The target is the hydrogenase maturation factor HypA from Nitrososphaerota.

Target sequence: MHEFSMVSQLVEKVVEEARKRGAKRVVEVELEVGQLSFLNPEQMLFAYRILTKGTILEKSRLTIRTVEAHVRCRLCGFDGKPEYADDASYHVSAPLFLCPNCGGPVEVLVGTGCIIKRVRLEV

Starting minibinder: GIVELDLDGENGGLRLNLPPSDWDGHSISEIISYLRKAVEFLRRLLANPDSEDEEIKDFRSMSRRQLEEMLREYQEELEYYLAEEAQ

Backbone model:
């Protein structure tokens, strides 16, 4: 499960940063999650509650902000949201990595990452 | 005192690596341990919809139906890995 693995990394990295500062506990972690990571924020929070028990992150707040994807076409200069395939048979949208203006390939500028932005510590 | 580490400043934050597959780098034992805890927590959420526990309040946006589907999915996955461990 991707959310389990991602939160395991998050906990490890936050504990490392907190230990460098001599923190007694972690109060809050701010996490930015890209739309194209396909990580479910509810499942991330769920894993966080389980994986932080018995650590200095216990009872800390995880704040998750989802970042909308943004792409650019080098051929025609399109700059905007990726186009998603819309299928009436499914309730799932899949991103298209083709320019909606010219049909050329697009570069993903934003929306693939999972990034720890801020950590609030009690020292 | 409370100290804020602003990781966004010079480096844009501390990036986590998206794994190439589910459960990447984790042993069957670690997976089973997590899944048992997840099932137990989901059962607690379902049994205590009105709890004042701050941990449970974070999940009030999830309907009973969503929680029941997660529980079924996690139980199925737990059963799968228990069978894997028995080999």
């Amino acid at each position: 499960m991707h959310e389990f693995s991602m939160v395991s990394q998050l906990v490890e990295k936050v504990v490392e940063e907190a230990r460098k500062r001599g923190a007694k506990r972690v109060v809050e972690v701010e996490l930015e999650v890209g739309q194209l990571s396909f990580l479910n924020p509810e499942q991330m929070l769920f894993a966080y509650r389980i994986l932080t028990k018995g650590t200095i992150l216990e009872k800390s707040r995880l704040t998750i902000r989802t970042v909308e994807a943004h792409v650019r076409c080098r051929l025609c200069g399109f700059d905007g949201k990726p186009e998603y395939a819309d299928d009436a048979s499914y309730h799932v949208s899949a991103p298209l990595f083709l320019c909606p203006n010219c049909g050329g390939p697009v570069e993903v500028l934003v929306g693939t990452g999972c990034i720890i932005k801020r950590v609030r510590l009690e020292v | 005192g409370i100290v804020e580490l602003d990781l966004d400043g010079e480096n844009g934050g501390l990036r986590l690596n998206l794994p190439p597959s589910d459960w990447d780098g984790h042993s069957i034992s670690e997976i089973i341990s997590y899944l048992r805890k997840a099932v137990e927590f989901l059962r607690r959420l379902l049994a205590n919809p009105d709890s004042e526990d701050e941990e449970i309040k974070d999940f009030r946006s999830m309907s009973r139906r969503q929680l029941e589907e997660m529980l079924r999915e996690y139980q199925e996955e737990l059963e799968y890995y228990l069978a894997e461990e028995a080999q």

Every structure and every effect on binding described here comes from computation, not from an experiment.

## Position 6

With D to Y at binder position 6, the predicted grip on the target neither tightens nor loosens. On the binder's first strand, D6 forms a salt bridge with target R118, whereas the uncharged tyrosine only rests against it. Binder E4 picks up a bridge to R118, which may compensate, and binder D8 lets go of target K117. The starting design remains the best so far.

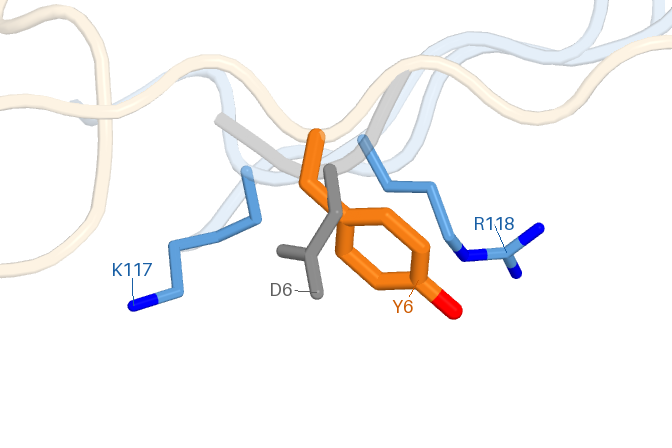
D to Y at binder position 6 beside target K117 and R118, with the old side chain gray, the new one orange and target residues blue. Here and below, any dashes link polar atoms that lie close in one sampled model; a bond that most other predictions lack is treated as absent in the text.

## Position 59

Introduce F to W at position 59 and what you get is no shift in predicted binding. In the binder's second helix, either ring lies against target L45, F46 and R49, so the extra bulk reaches nothing new. Target R49 swaps its salt bridge from binder D58 to E55. The edit is not kept.

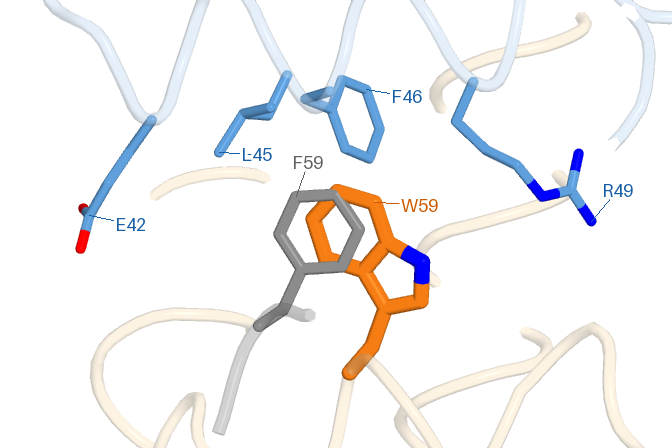
F to W at binder position 59, with target E42, L45, F46 and R49.

## Positions 19, 22 and 38

Computationally, the variant carrying P to L at position 19, D to N at 22 and A to S at 38 compares favorably with the best design so far. In a binder loop, P19 sits against target H2, S5 and M6. Leucine gives up that packing but makes a backbone hydrogen bond to H2; unlike proline, it has a backbone NH to offer.

Binder N22 trades the aspartate's hydrogen bond to target H2 for bonds to the backbone of M1, F4 and S5, plausibly because its amide can donate as well as accept. Binder S38, in the first helix, touches target F46 as alanine did. No single edit can take the credit, and all three are carried forward.

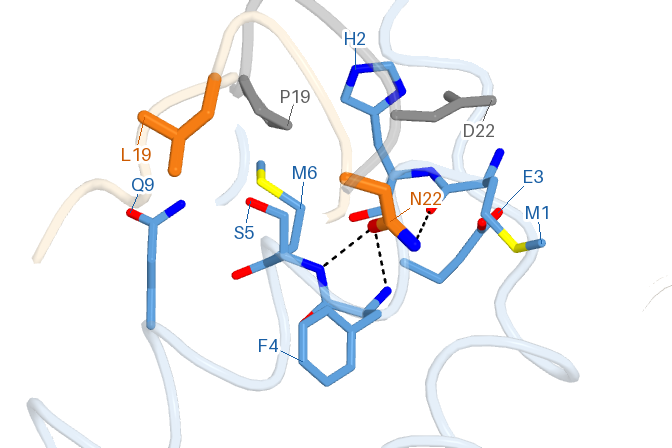
D to N at binder position 22 and P to L at 19, with target M1 through M6 and Q9.

## Positions 12, 34 and 74

After G to A at position 12, Y to F at 34 and Y to H at 74, predicted binding is weaker. The binder loop loses the backbone hydrogen bond from G12 to target K117, and H74, in the third helix, only grazes target F46. Binder F34 keeps the tyrosine's hydrophobic neighbors and adds target M1. This variant cannot show which change matters, and none is kept.

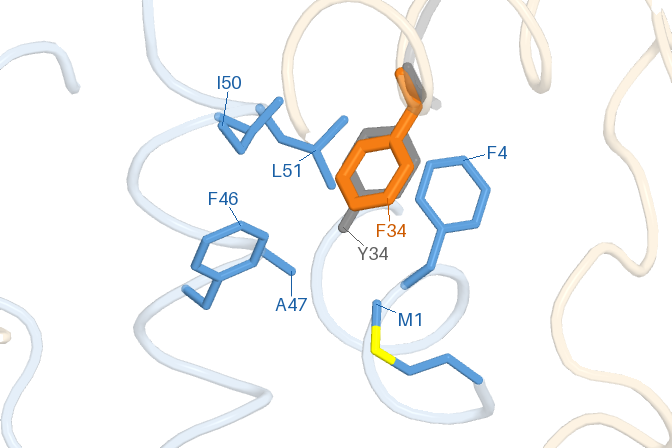
Y to F at binder position 34, with target M1, F4, F46, A47, I50 and L51.

## Position 2

According to the structural model, I to R at position 2 leaves binding essentially unaffected. On the binder strand, I2 leans on target E122. Arginine instead touches target V27 and brings its positive charge near R25, with no salt bridge to E122. Isoleucine stays.

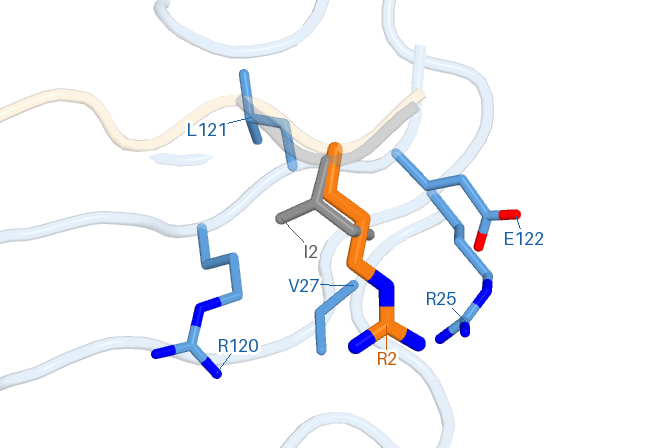
I to R at binder position 2, with target R25, V27, R120, L121 and E122.

## Positions 3, 37 and 55

The model says that V to W at position 3, K to W at 37 and E to W at 55 together weaken the interface greatly. Binder W3 keeps the backbone pairing with target L121, and W37 still meets target I50. Binder W55 touches target I50 and K53 but gives up the salt bridge to K53 and a backbone hydrogen bond to R49.

Farther away, binder L19 and N22 lose hydrogen bonds to target H2 and F4. The bulky rings may shift how the binder sits, and all are discarded.

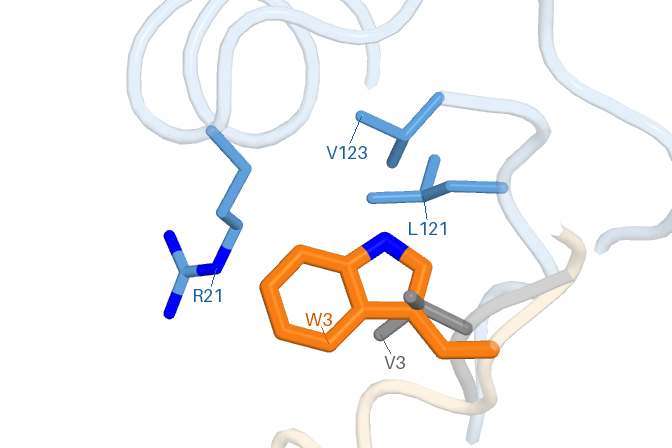
V to W at binder position 3, with target R21, L121 and V123.

## Positions 19, 42 and 59

With L to P at position 19, L to W at 42 and F to Y at 59, the modelled grip loosens sharply. Restoring proline removes the backbone hydrogen bond to target H2. Binder L42 sits against target F46, which the larger tryptophan hardly reaches. Binder Y59 trades packing against target L45, F46 and R49 for contact with E42 and a hydrogen bond to the F46 backbone. Poorer hydrophobic contact around F46 may contribute, and the edits are dropped.

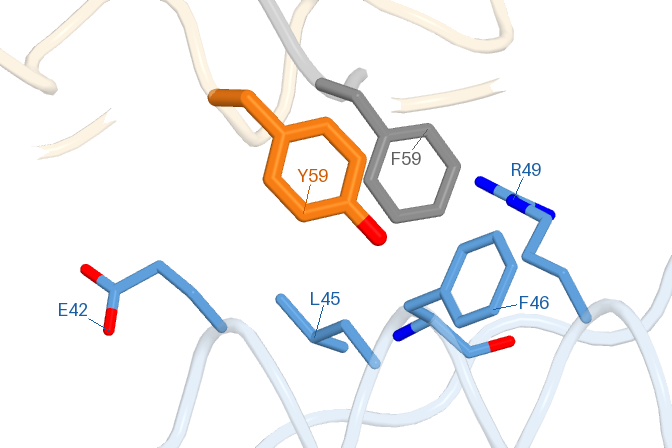
F to Y at binder position 59, with target E42, L45, F46 and R49.

## Positions 1, 5 and 59

Introduce G to S at position 1, L to I at 5 and F to Y at 59, and the prediction is a decline in binding. Both strand edits preserve their contacts, including backbone bonds to target V123 and V119. Binder Y59 hydrogen-bonds to target R49 and the L45 backbone but leaves F46, and the bridge from binder D58 to R49 disappears. Tyrosine's hydroxyl is a suspect again, although it has not been tested alone. Nothing is kept.

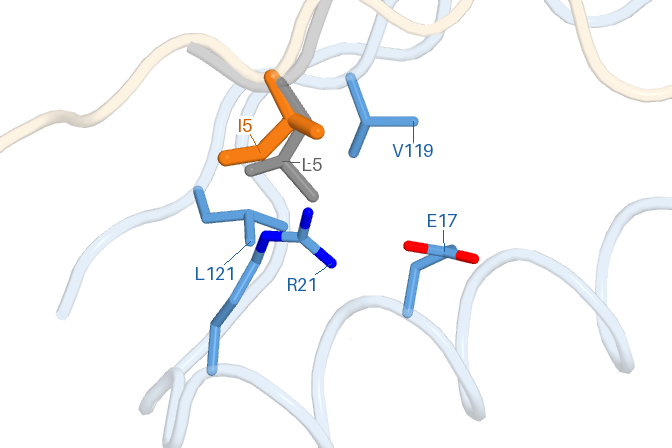
L to I at binder position 5, with target E17, R21, V119 and L121.

## Position 2 again

Computationally, the variant with I to M at position 2 binds comparably to the best design so far. The flexible methionine keeps contact with target E122 and also reaches V27. Together with the arginine result, this suggests a tolerant position, and I2 is retained.

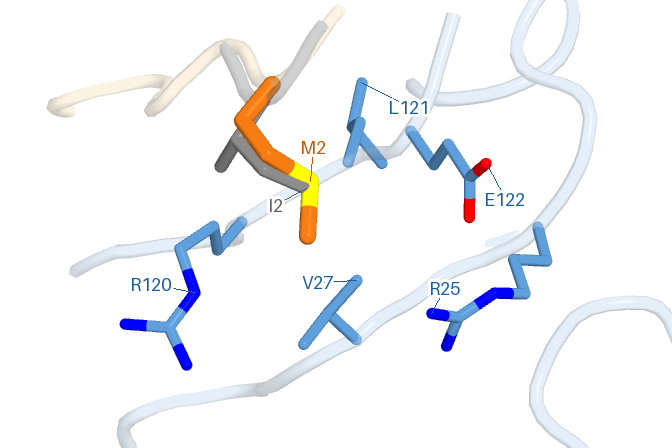
I to M at binder position 2, with target R25, V27, R120, L121 and E122.

## Positions 5, 26 and 58

Predicted binding after L to M at position 5, H to F at 26 and D to N at 58 is about the same. Binder M5 adds packing against target E17 and V119, while loop residue F26 reaches target S8 as well as F4. Neutral N58 loses the salt bridge to target R49, but binder E55 takes it up. Gains and losses may cancel, and the edits are set aside.

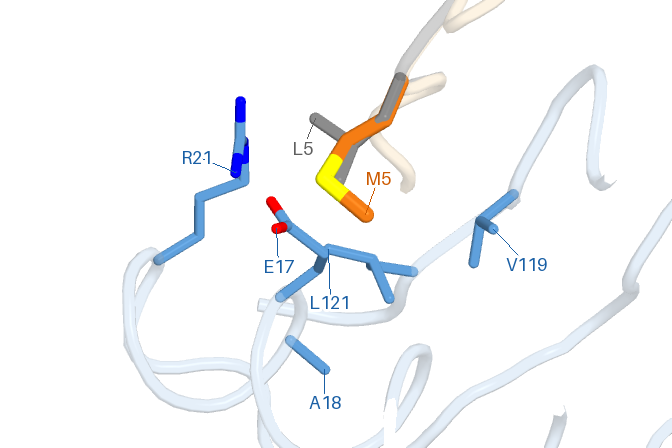
L to M at binder position 5, with target E17, A18, R21, V119 and L121.

## Positions 7, 26 and 62

According to the model, L to P at position 7, H to Y at 26 and M to I at 62 greatly decrease binding. Just past the binder strand, L7 pairs backbone to backbone with target K117. Proline, lacking an NH, makes no lasting contact, and neighboring D8 loses its backbone bond to K117 too.

Binder Y26 adds a hydrogen bond to target S8, and I62 touches target E42 as methionine did. The broken pairing is therefore the likeliest cause, though it is not isolated. None of the edits is kept.

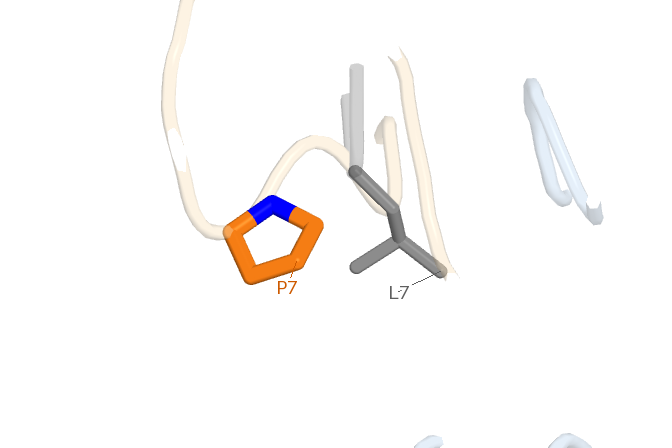
L to P at binder position 7, with the old binder laid onto the new pose and no target residue close enough to draw.

## Position 4

The model says E to D at position 4 leaves the interface about as strong as before. The shorter acid on the binder strand still forms the salt bridge with target R120, so either length appears to serve. E4 stays.

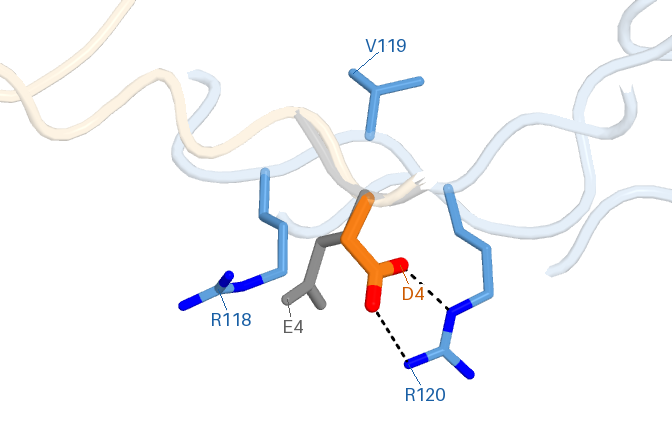
E to D at binder position 4, with target R118, V119 and R120.

## Position 58

With D to E at position 58, the predicted grip tightens. In the binder's second helix, both acids bridge to target R49, but glutamate also lies against target L45. Its extra methylene plausibly supplies hydrophobic contact without sacrificing the charge pair. Elsewhere, binder L18 regains contact with target M6. This variant becomes the best design so far.

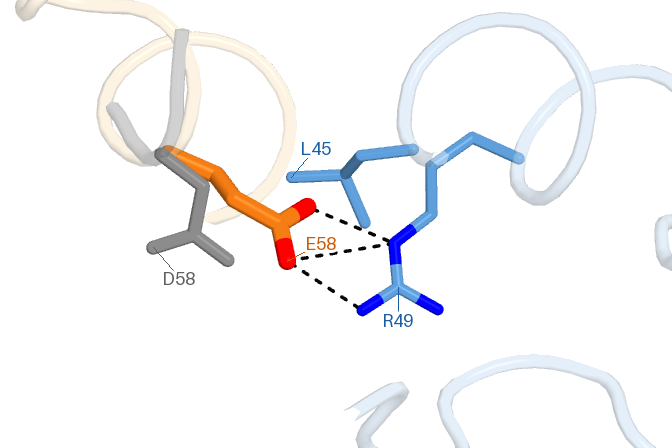
D to E at binder position 58, with target L45 and R49.

## Position 12

Introduce G to A at position 12 and you get no real shift in computed binding. The binder loop again loses its backbone hydrogen bond to target K117, and alanine only brushes target I115. That bond seems dispensable in this design, although G12 is retained.

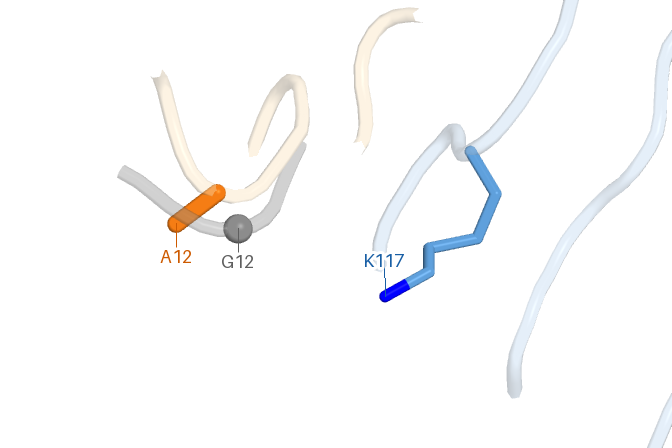
G to A at binder position 12, with target K117.

## Position 66

Computationally, the variant carrying Q to R at position 66 is on a par with the best design so far. In the binder's third helix, Q66 hydrogen-bonds to target E42. Arginine could in principle pair with that acid, yet it only skims target Q43, and binder S61 also releases E42. New binder contacts with target M1 may offset these losses. Q66 stays.

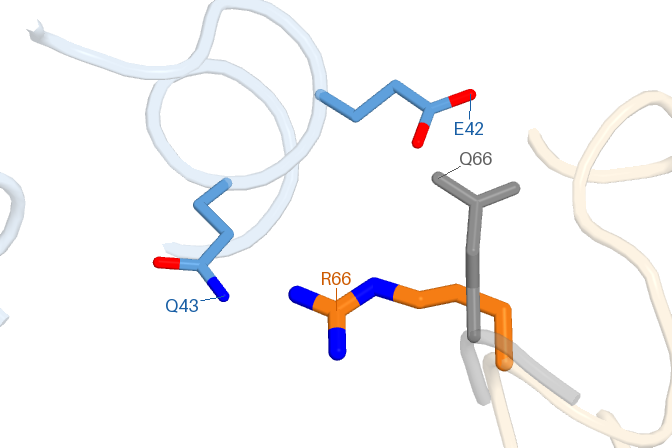
Q to R at binder position 66, with target E42 and Q43.

## Position 11

Binding after N to D at position 11 is predicted to be much the same. Binder loop residue N11 has no consistent target partner, and aspartate scarcely meets target I115. Binder D8 loses its hold on target K117, as in the first variant, again without evident cost. The edit is not kept.

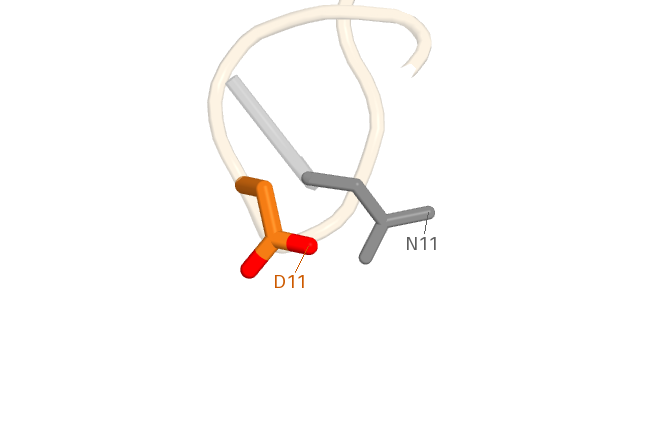
N to D at binder position 11, with no target residue close enough to draw.

## Position 34

According to the structural model, Y to F at position 34 leaves binding effectively unchanged. Either ring in the binder's first helix nestles against target F4, A47, I50 and L51, suggesting that this hydrophobic patch has little use for the hydroxyl. Y34 remains.

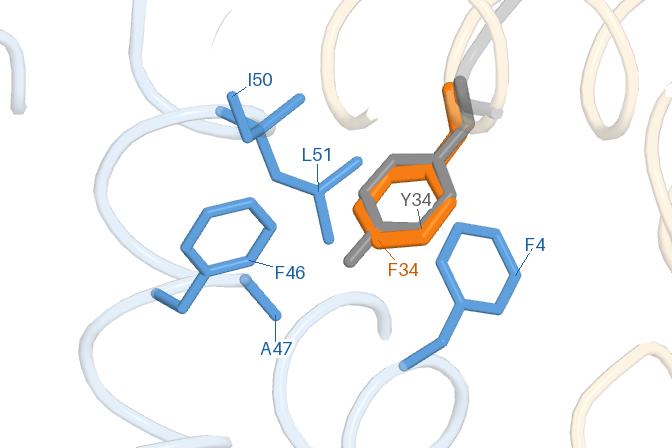
Y to F at binder position 34, with target F4, F46, A47, I50 and L51.

## Positions 41, 66 and 74

The model says F to K at position 41, Q to R at 66 and Y to H at 74 leave the strength of the interface intact. Binder K41 preserves the phenylalanine's contacts with target F46 and I50, presumably through its hydrocarbon stem. Binder R66 again forfeits the hydrogen bond to target E42, and position 74 is only marginally near target F46 with either ring. The edits are not kept.

Each edit from the earlier variant at positions 12, 34 and 74 has now been tolerated in another setting, so the contacts leave that decline unexplained.

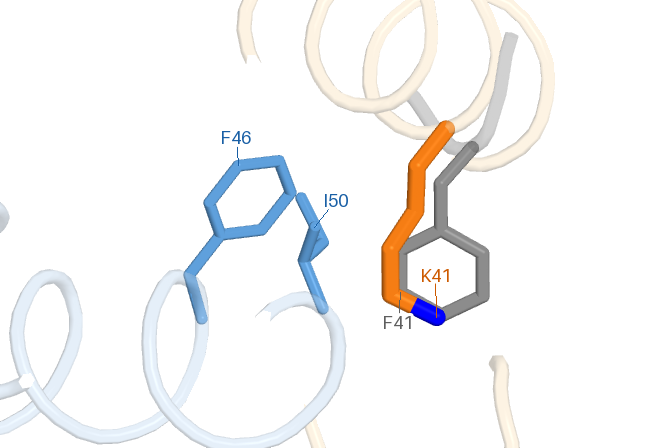
F to K at binder position 41, with target F46 and I50.

## Position 23

With W to P at position 23, the modelled grip is neither tighter nor looser. The binder loop loses the tryptophan's contact with target F4, and L19 loses its hydrogen bond to target H2. Binder L18 settles against target S37 and G113, and binder I31 against target M1, perhaps compensating. W23 stays.

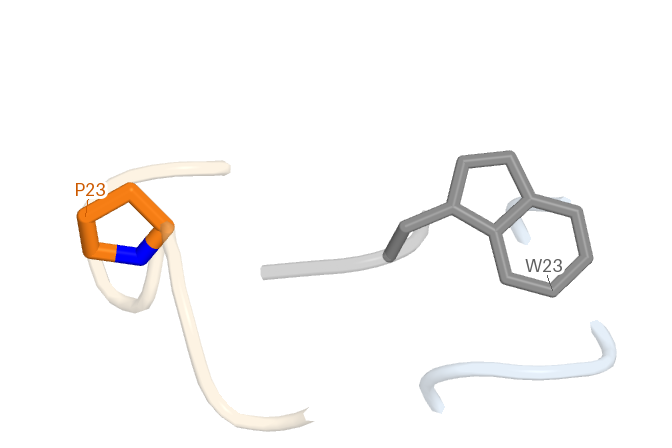
W to P at binder position 23, with the old binder laid onto the new pose and no target residue close enough to draw.

## The resulting design

The best design overall carries P to L at position 19, D to N at 22, A to S at 38 and D to E at 58. It is predicted to bind better than the starting design, and its interface is modelled with confidence.

Final sequence: GIVELDLDGENGGLRLNLLPSNWDGHSISEIISYLRKSVEFLRRLLANPDSEDEEIKEFRSMSRRQLEEMLREYQEELEYYLAEEAQ

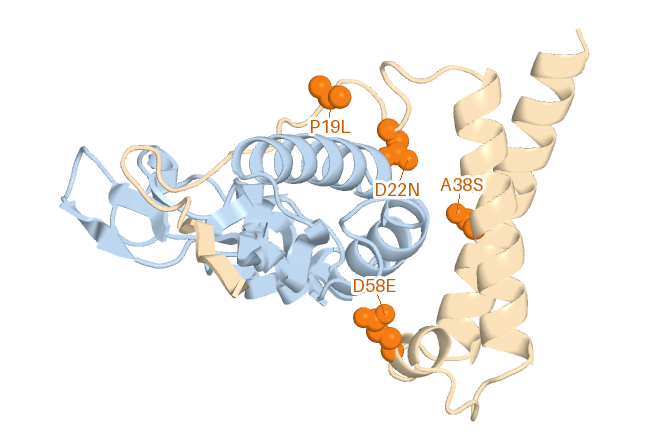
The final complex, with the target pale blue, the binder pale orange and side chains that differ from the start as orange spheres.

## What the predictions favor

Along the target's strands, the predictions favor continuous backbone pairing: binder positions 1, 3, 5 and 7 meet target V123, L121, V119 and K117, while 14 and 16 meet I116 and C114. Binder L5, L14 and L16 add hydrophobic packing, and either acid at position 4 pairs with target R120. Positions 2, 6, 11 and 12 tolerate the replacements tried.

At the target's N-terminus, the favored binder combination includes L19 and N22, whose amide bonds to the target backbone. The bond from L19 to target H2 can be lost without a predicted penalty, so it is not indispensable.

On the target's helices, the patch of F4, L45, F46, A47, I50 and L51 suits an aromatic at binder position 34, leucine at 42 and F or W at 59. Glutamate at binder position 58 is the only edit predicted to help on its own, pairing with target R49 while touching L45. Binder E55 supplies a neighboring bridge to target K53.

The predictions argue against proline at binder position 7, tyrosine at 59, and tryptophan at 3, 37, 42 or 55. Each was tried only alongside other edits, so these cautions apply most firmly to the combinations tested.